The target was a KfrB domain-containing protein from Nitrosospira: MSQDTAPKKQRILVMNGQRLIQTDEDGKWVTQKVGKAGSLKPGIYAAYMATDADKALQHTGIVFHIDERYVYLQEPHGNTRHPLKAFDAVPENGKTICITYEAGRALTTAVVLSPTHKLTR

The starting binder was a nanobody, numbered sequentially along its chain: QVQLQESGGGLVQPGGSLRLSCAASGFTFSDEYMNWVRQAPEKGLEWVSAISDDGSSTYYKDSVKGRFTVSRDNAKNTLYLQMNSLKPEDAAQYYCAKDNEYTDNLDDYRGQGTQVTVSS

A model of the two together, with the target as the first chain:
């Protein structure tokens, strides 16, 4: 893997209904864009910790960040990144989707979330 | 179809003031957070300010806080940046930018920019 200057670490800070796109500038998180949080719950989404998605697996989670190279998904085991160029239709931030790969193409489907039909709460 | 057009730039002495405007069309302006960004020749794209969809919340880069004021007129689909106490380091091409649900980069929805030049 290249040891060139790495892209600056990115995170998404969600608070007060807002989404702050931040980069690490010499140990300080600097805001690069402010937008609506949409469906994202408050918290810190560490895009810089995302690992390359294993294309042999099915990936289900919430889309929290999309840069020029990747779609970032928060999954139960950690964040994954998925090559943007693999998508015919780019997913939307804040959506819960399922990603599978076929012949190198990323296929997305809407997640039919299991309602709490057994237990309402 | 998203269109953004910046205007109001110019040449000003240090300590002077300028007011930038951004005319928006092709989307529901009142539903969107808007951002101001700038680019100097030797620097990359730098975030300056943002404002919430209804104008109730404003955000500023530390170096411009207290000198710049972002505002919007949703009836006129126009975003503004009042720049007071301008410094040589504020000289740049200024762009307004719309949030894009399909990418978090600032480049996808911005206009042609307007040049601010500060000369001592």
């Amino acid at each position: 893997m290249s040891q060139d200057t790495a892209p600056k670490k990115q995170r998404i800070l969600v608070m007060n209904g807002q989404r702050l796109i931040q980069t690490d500038e010499d140990g300080k998180w600097v805001t690069q864009k402010v937008g609506k949080a949409g469906s994202l719950k408050p918290g810190i989404y560490a895009a810089y910790m995302a690992t390359d998605a294993d294309k042999a697996l099915q990936h289900t989670g919430i889309v929290f960040h999309i840069d020029e190279r990747y779609v970032y998904l928060q999954e139960p085991h950690g964040n994954t990144r998925h090559p943007l160029k693999a998508f015919d239709a780019v997913p939307e931030n804040g959506k819960t989707i399922c990603i599978t790969y076929e012949a190198g193409r990323a296929l997305t489907t809407a997640v039919v979330l299991s309602p709490t039909h057994k237990l309402t709460r | 179809q998203v269109q953004l057009q910046e205007s109001g730039g110019g040449l000003v002495q240090p300590g002077g003031s300028l007011r930038l405007s951004c005319a928006a069309s092709g989307f529901t302006f009142s539903d969107e957070y808007m951002n101001w960004v700038r680019q100097a020749p030797e620097k990359g794209l730098e975030w300056v300010s943002a404002i919430s969809d209804d104008g109730s919340s404003t955000y500023y880069k530390d170096s411009v806080k207290g000198r710049f004021t972002v505002s919007r007129d949703n009836a006129k689909n126009t975003l503004y940046l009042q720049m007071n106490s301008l410094k040589p380091e504020d000289a740049a091409q200024y762009y307004c930018a719309k949030d894009n649900e399909y990418t978090d980069n600032l480049d996808d929805y911005r206009g042609q920019g307007t040049q601010v030049t500060v000369s001592s």

All structures and changes in binding described here came from computation, not from measurement.

## Round 1: Thr103Val

Thr103Val, in the binder's CDR3, was predicted to impair binding and was dropped. Threonine had hydrogen-bonded to the backbone of target Ile66 and, through its own backbone, to target Lys33. Valine rested against target Asp67 instead, and binder Tyr102 lost contact with target Val90. The two side chains are similar in size, so the missing hydroxyl probably mattered.

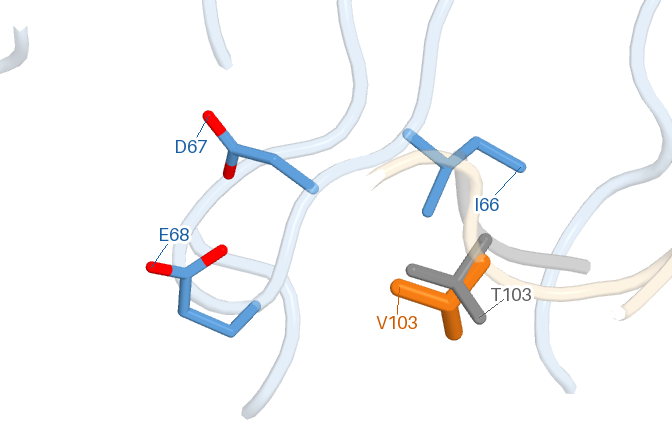
Thr103Val near target Ile66, Asp67 and Glu68, with the old side chain gray, the new one orange and target residues blue. In every panel, a dashed line is a polar contact in that particular model; the discussion ignores those that don't recur across predictions.

## Round 2: Tyr59Val and Asp99His

Pairing Tyr59Val in CDR2 with Asp99His in CDR3 gave a far poorer predicted binder. Tyr59 had contacted target Gln18 and Val34, while Asp99 formed a salt bridge with target Lys33. The variant could not be placed reliably, so losing either the ring or the charge could have been responsible.

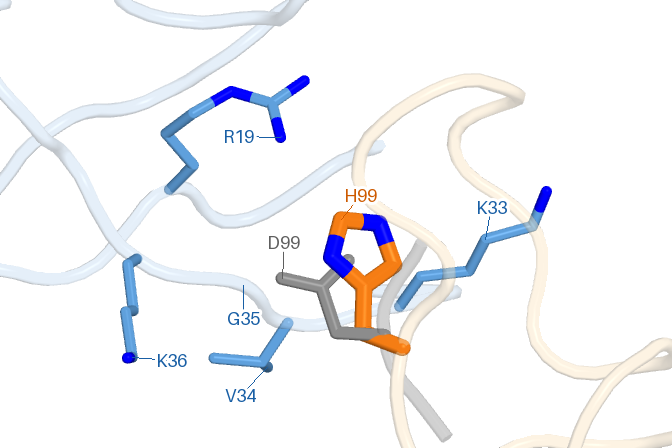
Asp99His beside target Arg19 and Lys33 through Lys36.

## Round 3: Asp99Glu

Asp99Glu left predicted binding about the same, and the starting design stayed. The longer acid traded a salt bridge with target Lys33 for one with target Arg19, while binder Asp108 gained contact with that lysine. The exchange seemed to be an even one.

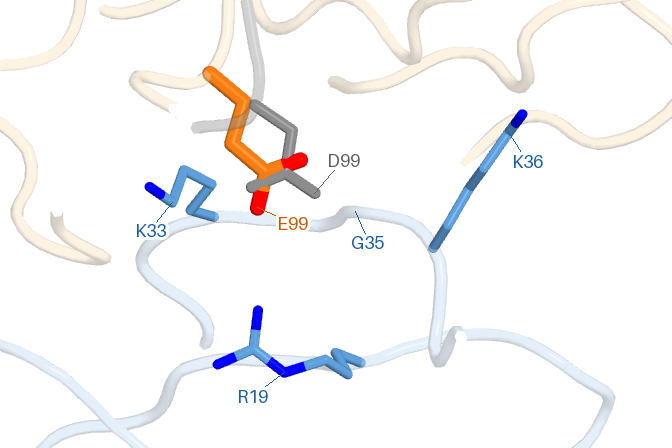
Asp99Glu with target Arg19, Lys33, Gly35 and Lys36.

## Round 4: Tyr33Gln and Asp104Ile

Together, Tyr33Gln in CDR1 and Asp104Ile in CDR3 were computed to be highly unfavorable. Tyr33 had lain against target Gln18 and Val34 through Lys36. Asp104 had made a salt bridge to target Arg19 and hydrogen bonds to target His65, Ile66 and Asn93. An isoleucine side chain cannot sustain that polar network, but no dependable structure emerged to show what changed.

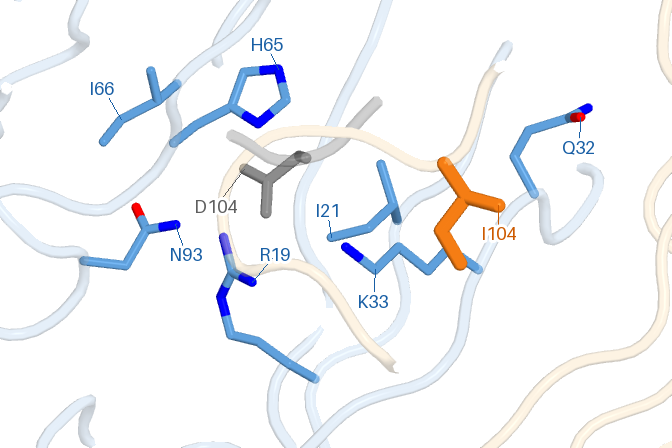
Asp104Ile laid onto the earlier design's pose, near target Arg19, His65, Ile66 and Asn93.

## Round 5: Tyr33Asn and Tyr102Arg

With Tyr33Asn in CDR1 and Tyr102Arg in CDR3, the nanobody was predicted to bind better and became the best design so far. Asn33 replaced the ring's broad contact with a hydrogen bond to the backbone of target Gly35. Where Tyr102 had simply leaned on target Val90, arginine hydrogen-bonded to that residue's backbone and formed a salt bridge with target Glu92. Both mutations found polar partners, and either could have contributed.

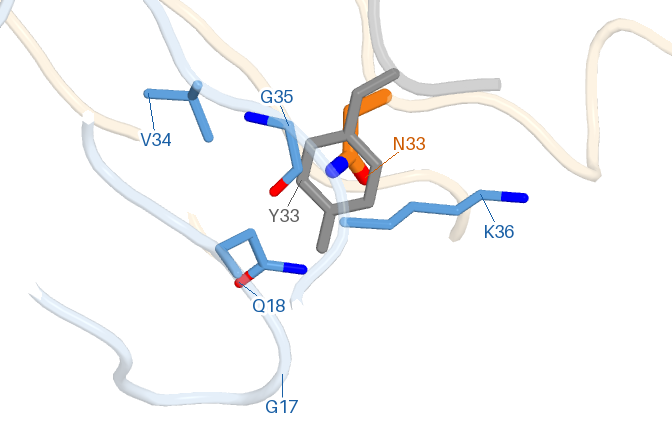
Tyr33Asn beside target Gln18, Val34, Gly35 and Lys36.

## Round 6: Asp99Glu and Leu106Trp

Adding Asp99Glu and Leu106Trp in CDR3 was predicted to improve binding, and both were kept. Glu99 again switched its salt bridge from target Lys33 to Arg19, now also touching target Gly35 and hydrogen-bonding to the backbone of target Lys36. Leu106 had only grazed target Gln32 and Lys33, whereas the larger tryptophan settled against the lysine.

Asp99Glu alone had been neutral, which suggests a role for tryptophan, although that test used a different background.

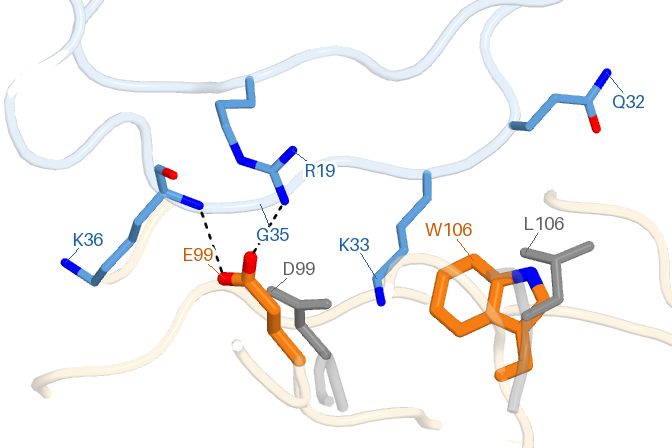
Asp99Glu and Leu106Trp with target Arg19, Gln32, Lys33, Gly35 and Lys36.

## Round 7: Asn33Tyr

The reversion Asn33Tyr was computed to be strongly unfavorable against the round 6 design. Tyrosine lay over target Val34 through Lys36 but gave up asparagine's hydrogen bonds to target Gln18 and the Gly35 backbone. Farther away, binder Asp62 lost its salt bridge with target Lys28. This single mutation isolated the value of Asn33, whose small amide may have let the whole binder seat better.

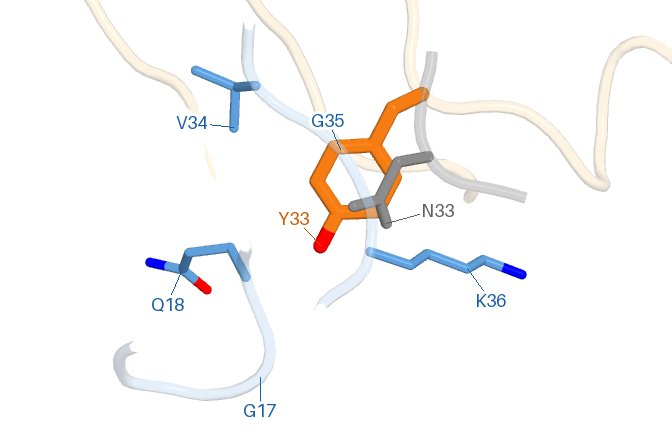
Asn33Tyr near target Gln18 and Val34 through Lys36.

## Round 8: Asn33Tyr and Asn105Ser

A variant combining Asn33Tyr with Asn105Ser in CDR3 was predicted to bind much worse. The hydrogen bonds at binder position 33 disappeared again. Asn105 had bonded through its backbone to target Lys33, while serine only brushed target Lys33 and Glu68. Since tyrosine alone had been so costly, serine's effect remained unclear.

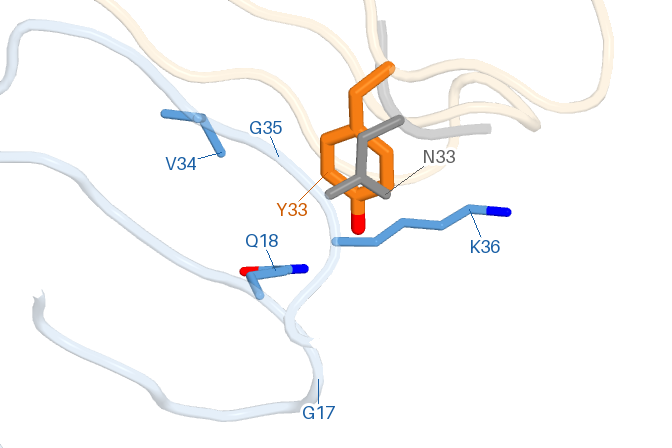
Asn33Tyr with target Gly17, Gln18, Val34, Gly35 and Lys36.

## Round 9: Glu99Asp and Glu101Gly

The CDR3 mutations Glu99Asp and Glu101Gly were predicted to impair binding severely. Glu99 had reached target Arg19 and Lys36, and Glu101 had touched target Glu92 while its backbone bonded to target Asn93. A shorter acid and a flexible glycine may have unsettled the loop, though the modelled complex was too uncertain to confirm this.

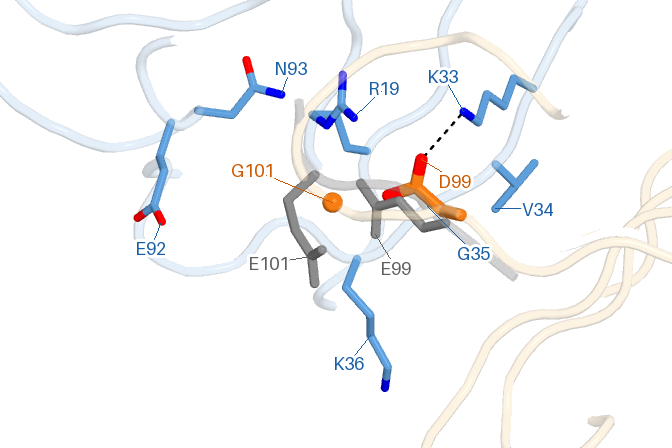
Glu99Asp and Glu101Gly near target Arg19, Lys36, Glu92 and Asn93.

## Round 10: Glu99Asp and Asp104Pro

Glu99Asp with Asp104Pro made a poorer predicted binder. Asp99 formed salt bridges with both target Arg19 and Lys33 but lost the bond to the target's Lys36 backbone. Proline, which has neither a charge nor a backbone NH, exchanged Asp104's polar network for contact with target Asp67 and Glu68. New salt bridges elsewhere, including binder Glu101 to target Arg19, apparently did not compensate.

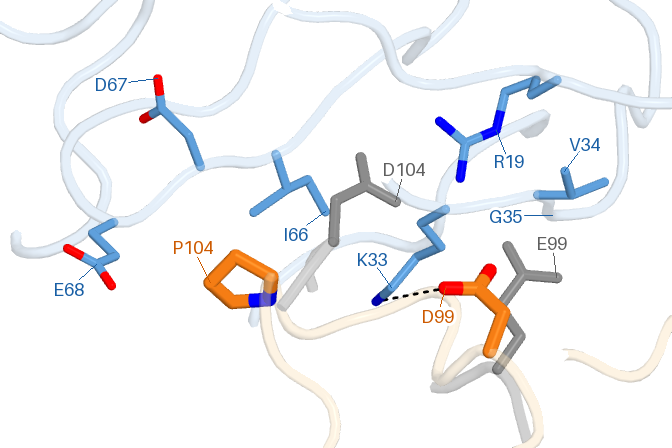
Asp104Pro and Glu99Asp with target Arg19, Lys33 and Ile66 through Glu68.

## Round 11: Asn35Leu and Ser57Ala

Asn35Leu in CDR1 plus Ser57Ala in CDR2 was computed to be very unfavorable. Asn35 had hydrogen-bonded to the backbone of target Val34, whereas Ser57 hardly reached target Asn16. Leucine's side chain cannot make that bond, making it the likelier cause, but the mutations were not separated and no trustworthy pose was found.

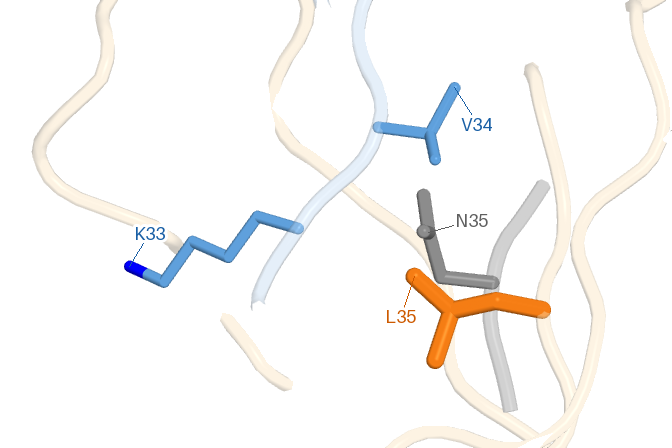
Asn35Leu beside target Lys33 and Val34.

## Round 12: Ala50Phe

With Ala50Phe in CDR2, the nanobody was predicted to bind far worse, so the round 6 design stayed. Alanine's methyl group had sat against target Val34. The variant had no well-defined placement, plausibly because a phenyl ring could not fit in that space.

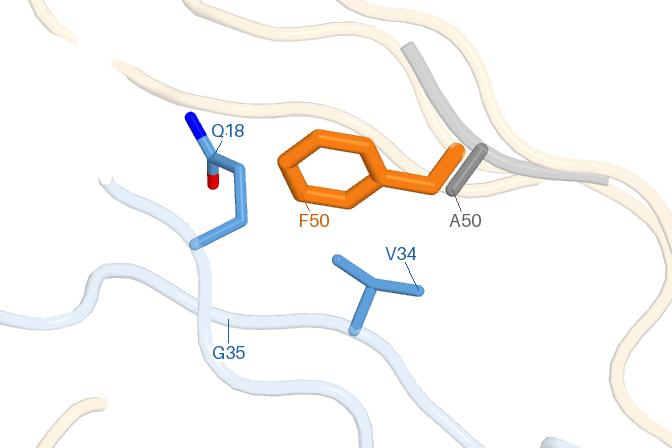
Ala50Phe near target Gln18, Val34 and Gly35.

## Round 13: Glu101Leu

Glu101Leu in CDR3 was computed to be favorable and was carried into the new best design so far. Leucine kept the contact with target Glu92 and the backbone hydrogen bonds to target Asn93. The likely benefit was removing a negative charge beside that glutamate while retaining a substantial side chain.

Elsewhere, binder Glu32 replaced binder Asp53 as the salt-bridge partner of target Lys36, and binder Tyr59 gained a hydrogen bond to target Asn16.

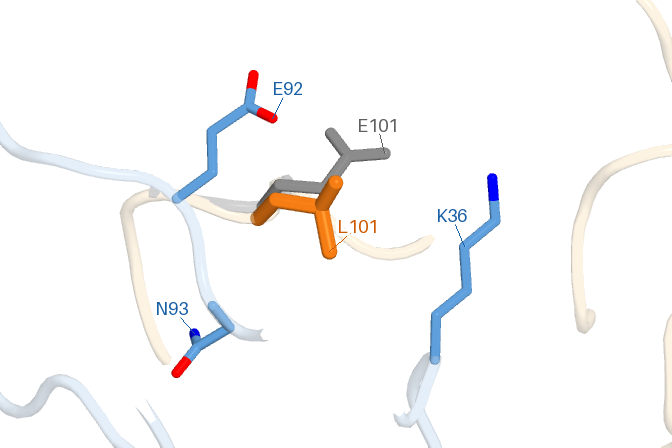
Glu101Leu with target Lys36, Glu92 and Asn93.

## Round 14: Tyr59Leu and Glu99Asp

Introducing Tyr59Leu and Glu99Asp produced a much poorer predicted binder. Leu59 preserved contact with target Leu20 and Val34 but, lacking a hydroxyl, lost the hydrogen bonds to target Asn16 and Gln18. Asp99 still bonded to the target's Lys36 backbone, yet paired with target Lys33 instead of Arg19. Binder Asn33 also lost its bond to target Gln18, so the cost may have been spread over several sites.

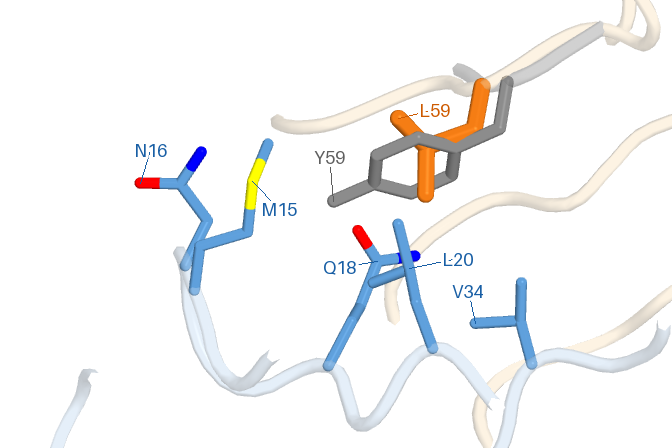
Tyr59Leu among target Met15, Asn16, Gln18, Leu20 and Val34.

## Round 15: Glu99Thr and Asp104Tyr

Glu99Thr and Asp104Tyr together were predicted to impair binding greatly. Threonine, short and neutral, could not replace Glu99's salt bridge to target Arg19. Asp104 by now only skimmed the target around His65 through Asp67, though a bulky ring might still have been hard to accommodate. Without a reliable structure, both explanations stayed tentative.

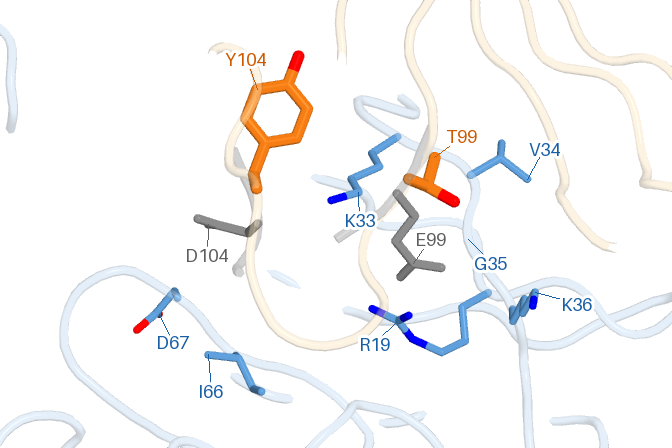
Asp104Tyr and Glu99Thr laid onto the earlier design's pose, near target Arg19, Lys33, Ile66 and Asp67.

## Round 16: Asn35Pro and Asp104Ser

The variant carrying Asn35Pro and Asp104Ser was predicted to bind far worse, and its position on the target was unresolved. Proline removed the amide that had bonded to the target's Val34 backbone and may also have distorted the binder's own strand. Serine replaced an acid making only light contact, but its share of the loss was unknown.

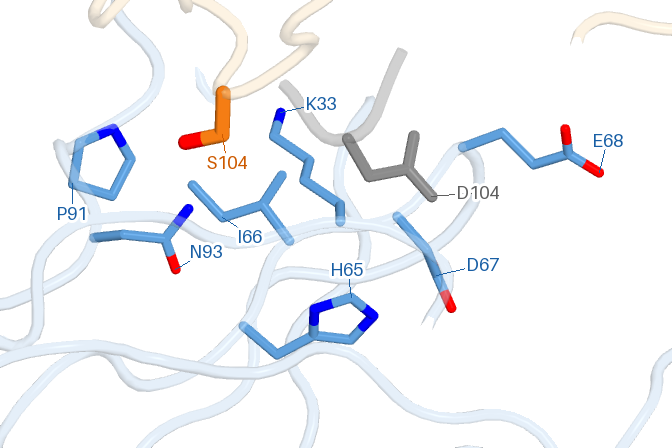
Asp104Ser laid onto the earlier design's pose, near target Lys33, His65, Ile66 and Asp67.

## Round 17: Asn33Tyr and Leu101Gly

Combining Asn33Tyr with Leu101Gly was computed to be strongly unfavorable. Tyrosine again forfeited the hydrogen bonds to target Gln18 and Gly35. Glycine made no lasting contact, losing both the touch on target Glu92 and the backbone bonds to target Asn93. Those bonds need no side-chain atoms, so a side chain here probably helped hold the loop in shape.

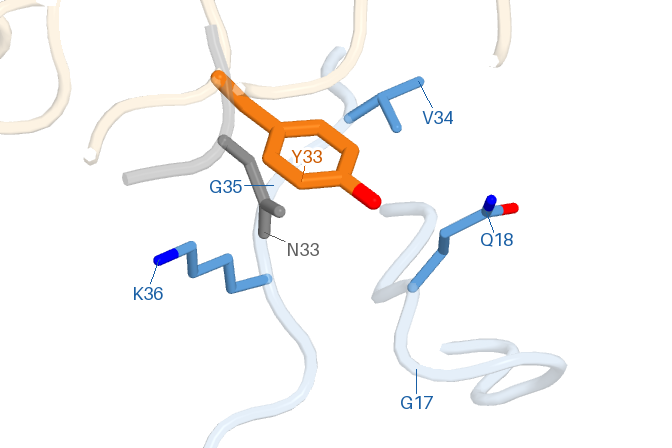
Asn33Tyr alongside target Gly17, Gln18 and Val34 through Lys36.

## The resulting design

The best design overall came from round 13 and was predicted to bind far better than the start, with a confidently modelled interface. It carried Tyr33Asn, Asp99Glu, Glu101Leu, Tyr102Arg and Leu106Trp.

Its sequence was: QVQLQESGGGLVQPGGSLRLSCAASGFTFSDENMNWVRQAPEKGLEWVSAISDDGSSTYYKDSVKGRFTVSRDNAKNTLYLQMNSLKPEDAAQYYCAKENLRTDNWDDYRGQGTQVTVSS

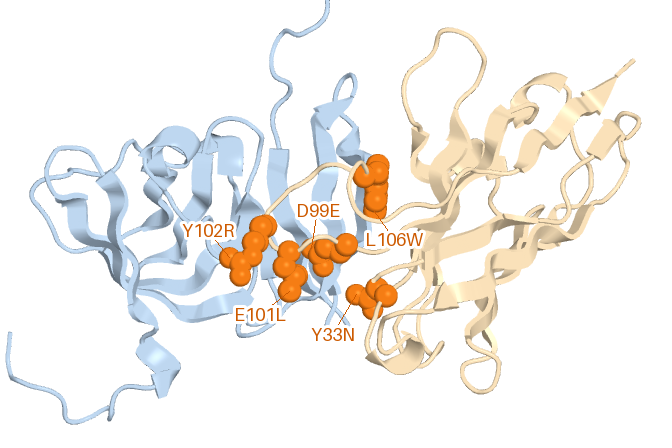
The final complex, with the target pale blue, the binder pale orange and side chains that differ from the start as orange spheres.

## What this target wants

The predictions favored a binder that followed the target strand from Thr31 to Lys36 and hydrogen-bonded to its backbone. Binder Asn33, Asn35 and Glu99 did this, with the glutamate also reaching target Arg19. The evidence was clearest for asparagine over tyrosine at position 33. Target Val34 was surrounded by the binder's framework Trp47, a small Ala50 and Tyr59, which combined a ring with hydrogen bonding. Binder Glu32 and Asp62 paired with target lysines, although neither they nor Trp47 were varied.

In CDR3, the predictions favored respecting the negative charge of target Glu92, with neutral leucine at binder position 101 and positive arginine at 102. They also favored threonine over valine at 103, and tryptophan at 106 against target Lys33. Arg102 and Trp106 each arrived with another mutation, so their individual value was less certain.

The clearest things to avoid in the binder were tyrosine at 33 and a bulky ring at 50. Replacing Asn35, Tyr59 or Asp104, shortening Glu99, or putting glycine at 101 also accompanied poorer predicted binding, though always as part of a pair.